A helical minibinder against an Rrf2 family regulator

A surface that mixes hydrocarbon with charged and polar groups poses a double problem: a binder must cover the greasy parts while compensating the polar ones for the water it displaces. The target here, an Rrf2 family transcriptional regulator from the Parcubacteria group, offered such a surface across several helices and loops.

Target sequence: MLNKKLDYGLVLVESLKASNGAYLDAKKIAGEHSLPPSYMEKVAQELKQAGWLDSRRGLGGGYKLVKAEASAADVINFFERPFDVCPINRIVKK

Starting binder, 63 residues: MEEFVEMFKKASEKTLRKWKKDEQAILERLVEKNAVGQVSDEELDEFGFIYLAIRRAIQELNQ

Co-folded model of the target and the binder:
Amino acid sequence: MLNKKLDYGLVLVESLKASNGAYLDAKKIAGEHSLPPSYMEKVAQELKQAGWLDSRRGLGGGYKLVKAEASAADVINFFERPFDVCPINRIVKK
Amino acid sequence: MEEFVEMFKKASEKTLRKWKKDEQAILERLVEKNAVGQVSDEELDEFGFIYLAIRRAIQELNQ
């Protein structure tokens, strides 16, 4: 079974890529995929803090992808790395 | 992505949900191999892409 953050991240980033720069409500995206909406909001905040997303408040607000190349591999590597990644290992691995 | 989504939408929702479960298992194993450096980014992209196309096909059939 995929890790929850990873599954949510894959869905969120794909949905934002398909929107071509539009701001999308993270909770709405989660609902469309039968995923818990509040956890998707947490995932979106993590990606925003990493510089992947921009956010906008109010009517028509949500998140948009600002990272130029956000592949499935990038999402997987983002959510797998925080606990056992040495910067040297990250560079060598690539 | 759009080509694969349209191809997958030709299947029933029941079939798509079976394929989604099968691809989740494959992708999970690839993620485990990635943690020890035994899979390329290209492989992750390929199976991640298939998984996401199946999920999007399910979502579009339910709209």

All structures and effects on binding described here came from computational prediction, not from experiment. Each design was built on the best so far, the incumbent, and compared with it.

Carrying N34L+G48M, the binder formed a weaker predicted interaction than the starting design. N34, in its second helix, had hydrogen-bonded to target N77 and E80, while G48, in its third, had grazed target A72. The variant could not be placed reliably, and either lost polarity or added bulk may have been responsible.

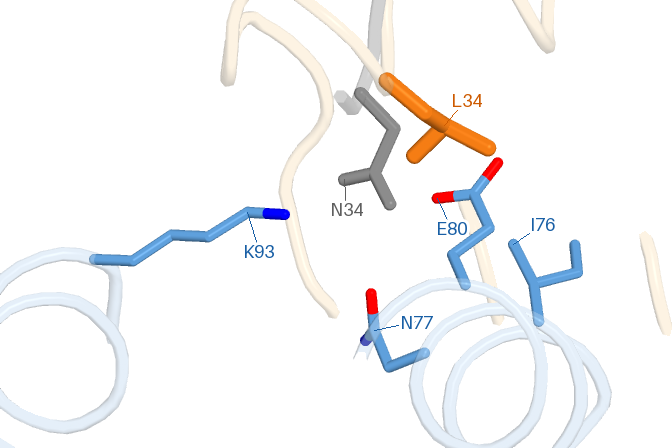
N34L overlaid on the earlier pose, with the old side chain gray, the new one orange, and target I76, N77, E80 and K93 blue. The close-ups each come from a single predicted structure, whose polar contacts are dashed; some don't hold up in repeat predictions, and the text doesn't count them.

All told, the L44K variant was predicted to bind more weakly. L44, in the third helix, had rested against target A73 and I76. No dependable pose emerged with lysine, whose charge probably suited this nonpolar patch poorly.

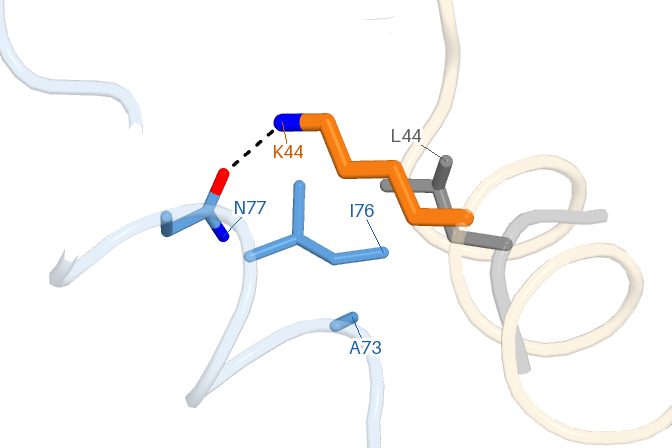
L44K beside target A73, I76 and N77.

Our calculations indicated that G48S+R55Q disfavored complex formation. R55, in the third helix, had formed a salt bridge with target D7, lain against V11 and hydrogen-bonded to the H33 backbone. Glutamine cannot supply that charge, but the new pose was uncertain and serine may have shared the blame.

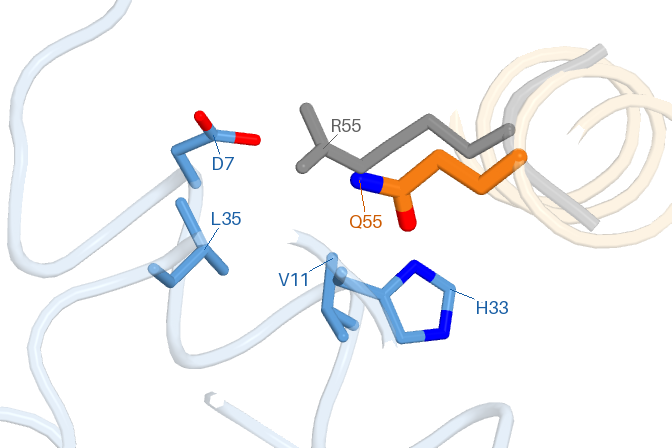
R55Q overlaid on the earlier pose, with target D7, V11, H33 and L35.

When Q59V was examined, predicted binding was enhanced. Near the end of the third helix, valine met target E32 and H33 just as glutamine had, perhaps with less flexibility to surrender. The contacts alone did not explain the gain. This design became the incumbent.

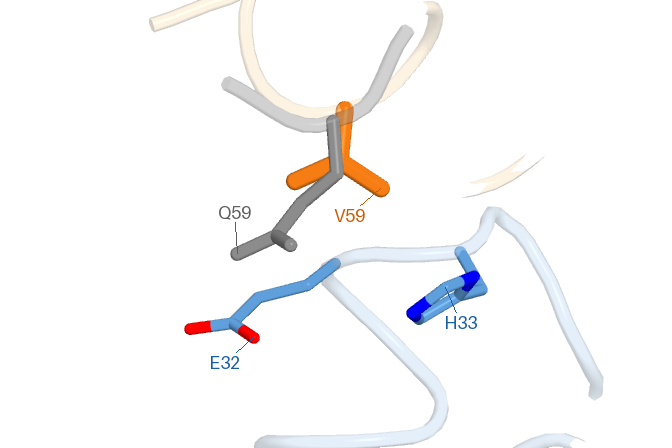
Q59V beside target E32 and H33.

The modelled interaction between the target and the E6Q+I26R variant benefited. Neither position, in the binder's first and second helices respectively, touched the target steadily before or after. The added positive charge may have complemented the site's acidic residues from a distance. Both substitutions were kept.

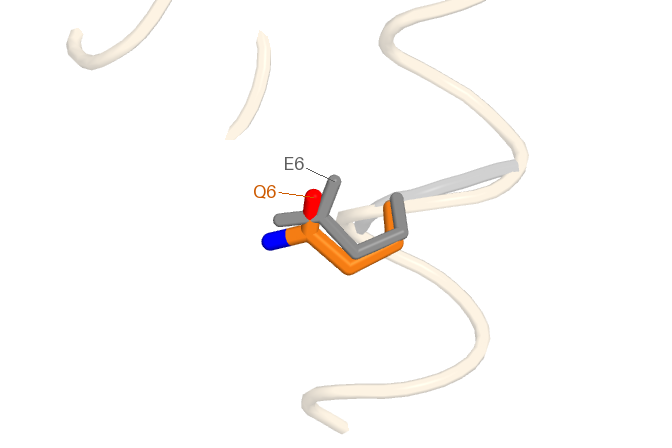
E6Q, with no target residue near enough to be drawn.

With D41F, the predicted interaction roughly matched that of the incumbent. This third-helix position kept its contact with target A73 but gave up a hydrogen bond to N77, possibly an even trade for more nonpolar surface. The incumbent stood.

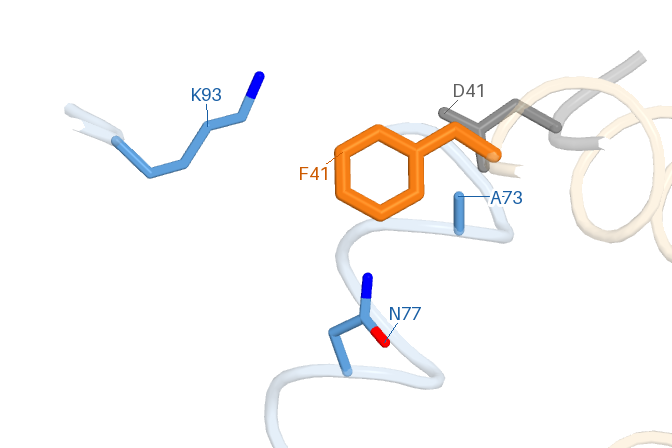
D41F with target A73, N77 and K93.

Overall, the N34Y variant was expected to bind far more weakly. Asparagine's hydrogen bonds to target N77 and E80 gave way to a glancing contact with N77, and binder Q24, A35 and R55 lost hydrogen bonds too. The ring apparently disturbed the wider fit in this background.

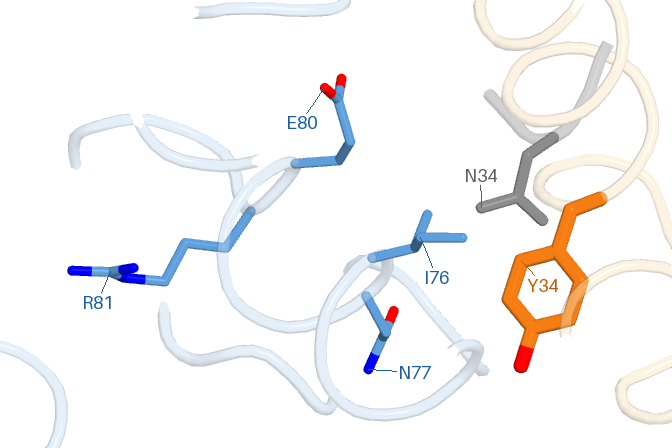
N34Y with target I76, N77, E80 and R81.

Calculations indicated that G48A was about neutral toward complex formation. The new methyl group brushed target L10 and A72. Binder V31 gained contact with target L6 and I76, but binder Q24 and D45 lost hydrogen bonds, perhaps cancelling the benefit. The incumbent was retained.

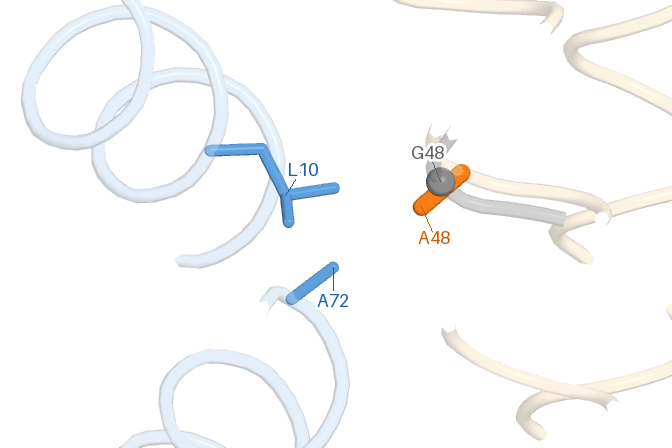
G48A beside target L10 and A72.

When N34Y+G48A was examined, predicted binding was essentially unaffected. Tyrosine now lay against target I76 and N77 and hydrogen-bonded to the latter, while alanine grazed A72. Since N34Y alone had been so costly, alanine seemed to permit a fit that accommodated the ring. The pair was not adopted.

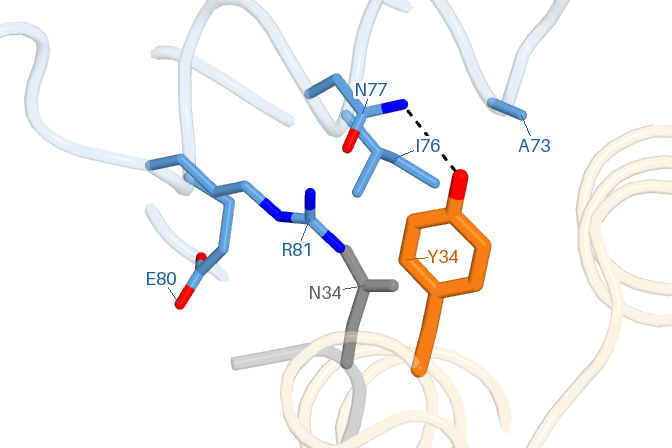
N34Y in the paired design, with target A73, I76, N77, E80 and R81.

The computed interaction with the N34L variant suffered greatly. No reliable pose was found, but a leucine side chain cannot replace the hydrogen bonds to target N77 and E80. Together with the tyrosine designs, this suggested that binder position 34 needed a hydrogen bond to target N77.

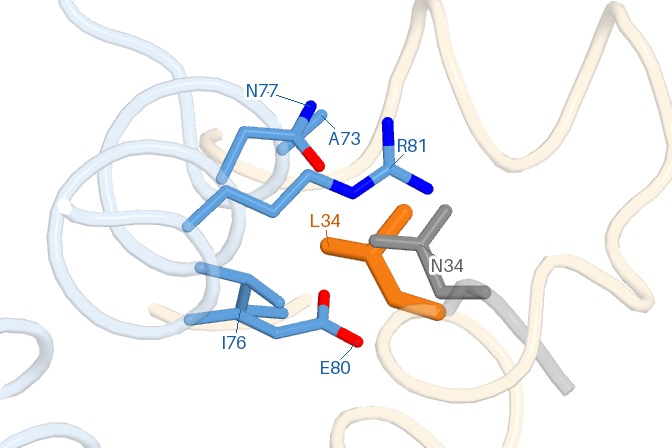
N34L overlaid on the earlier pose, near target I76, N77 and E80.

Carrying V31I+D41F, the binder formed a weaker predicted interaction than the incumbent. Isoleucine, in the second helix, reached target L6 as well as E80, and phenylalanine covered A73 and D74, but binder N34 lost its hold on target E80. As D41F alone had been neutral, the larger residue at 31, alone or in combination, was the likely cause.

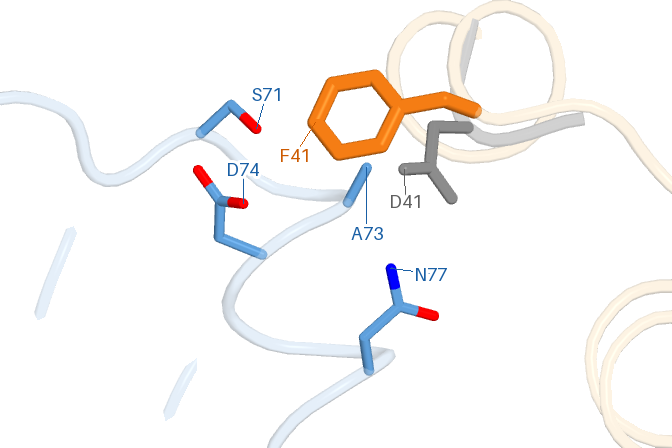
D41F with target S71, A73, D74 and N77, the old binder overlaid on the new pose.

All told, the Q24A variant was predicted to bind more strongly. Glutamine, in the second helix, had hydrogen-bonded to target D7, whereas alanine only skimmed L2. However, binder E28 gained a hydrogen bond to the backbone of target M1, and binder V31 met target L6 and I76. The smaller residue may have let the helix settle better, and it was carried forward.

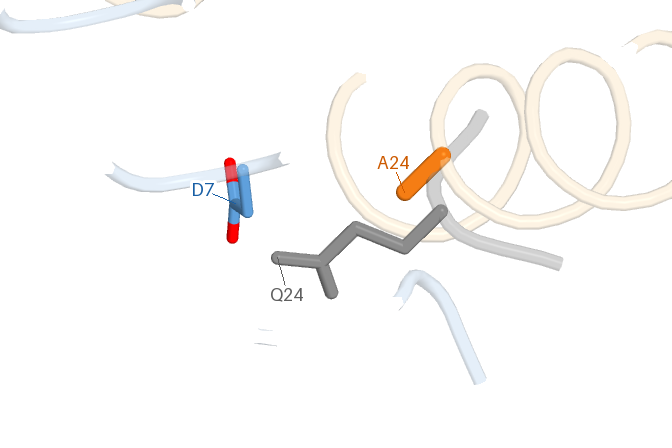
Q24A beside target D7.

Our calculations indicated that A24Y disfavored complex formation. The ring reached target D7, but binder L27 parted from target L2, and binder E28 from target M1. Bulk here seemed to keep the helix from the target's amino terminus, and alanine stayed.

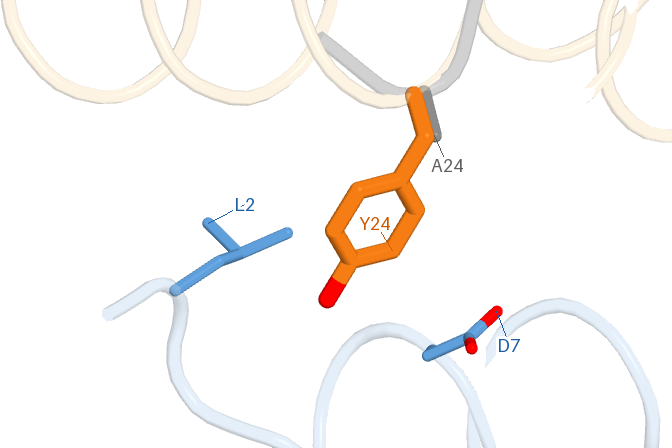
A24Y with target L2 and D7.

When E28I+V31H was examined, predicted binding was sharply diminished. E28 had hydrogen-bonded to the backbone of target M1 and L2, and V31 had nestled among target L6, I76 and E80. The variant had no trustworthy pose. Removing a hydrogen-bond acceptor and putting a polar ring in a largely nonpolar niche were both plausible causes.

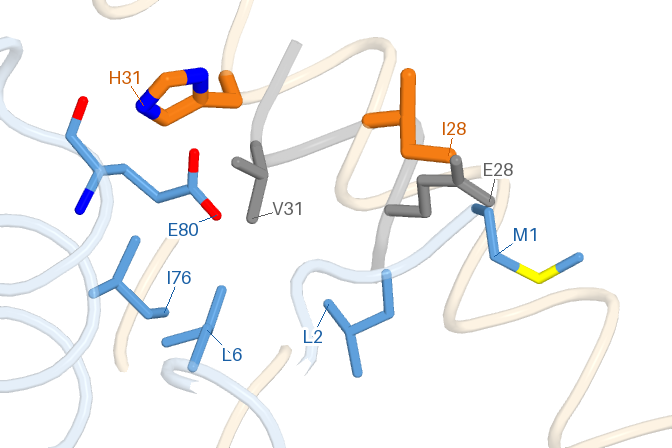
E28I and V31H with target M1, L2, L6, I76 and E80.

The modelled interaction with the A35K+D41F variant benefited. In the second helix, A35 had scarcely reached target E80. Lysine formed a salt bridge with it, lay against target F83 and joined that residue in a backbone-to-backbone hydrogen bond. F41 extended its position's contact from target A73 to D74. Lysine's contacts offered the readier explanation, but it was never tried alone. Both substitutions entered the incumbent.

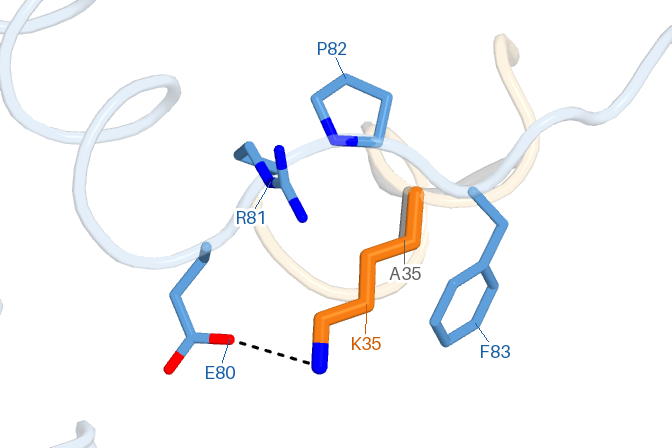
A35K with target E80, R81, P82 and F83.

Carrying G48A in this new background, the binder formed a stronger predicted interaction than the incumbent. Alanine lightly touched target I76 as well as A72, while target S71 exchanged a hydrogen bond with binder D45 for contact with binder F41. The once neutral methyl group apparently owed its value to the intervening substitutions, and it was kept.

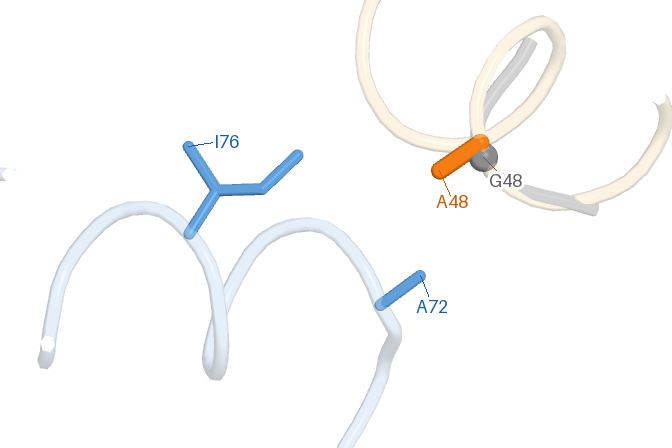
G48A beside target A72 and I76.

The best design overall therefore carried E6Q+Q24A+I26R+A35K+D41F+G48A+Q59V. Its interface was modelled with confidence, and its predicted binding was far better than at the start.

Final sequence: MEEFVQMFKKASEKTLRKWKKDEAARLERLVEKNKVGQVSFEELDEFAFIYLAIRRAIVELNQ

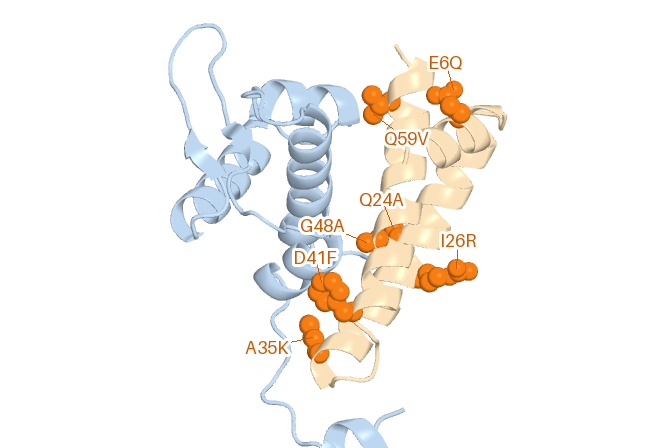
The final complex, with the target pale blue, the binder pale orange and the substituted side chains as orange spheres.

For this target, the predictions favored a nonpolar center bordered by polar partners. Binder V31 and L44 covered target L6, A73 and I76, and binder L52 covered target L10 and V11. Around them, the favored design placed an acceptor at 28 for the target's amino-terminal backbone, a hydrogen-bonding residue at 34 for target N77, and arginine at 55 for target D7. Lysine at 35, facing target E80 and F83, was favored together with phenylalanine at 41, as were valine at 59, alanine at 24 and, depending on background, alanine at 48.

The predictions argued against lysine at 44, bulk at 24, and residues at 34 that could not bond to target N77. Larger residues at 31, residues beyond alanine's size at 48, and loss of binder E28 or R55 also looked unfavorable, although that evidence came only from paired substitutions.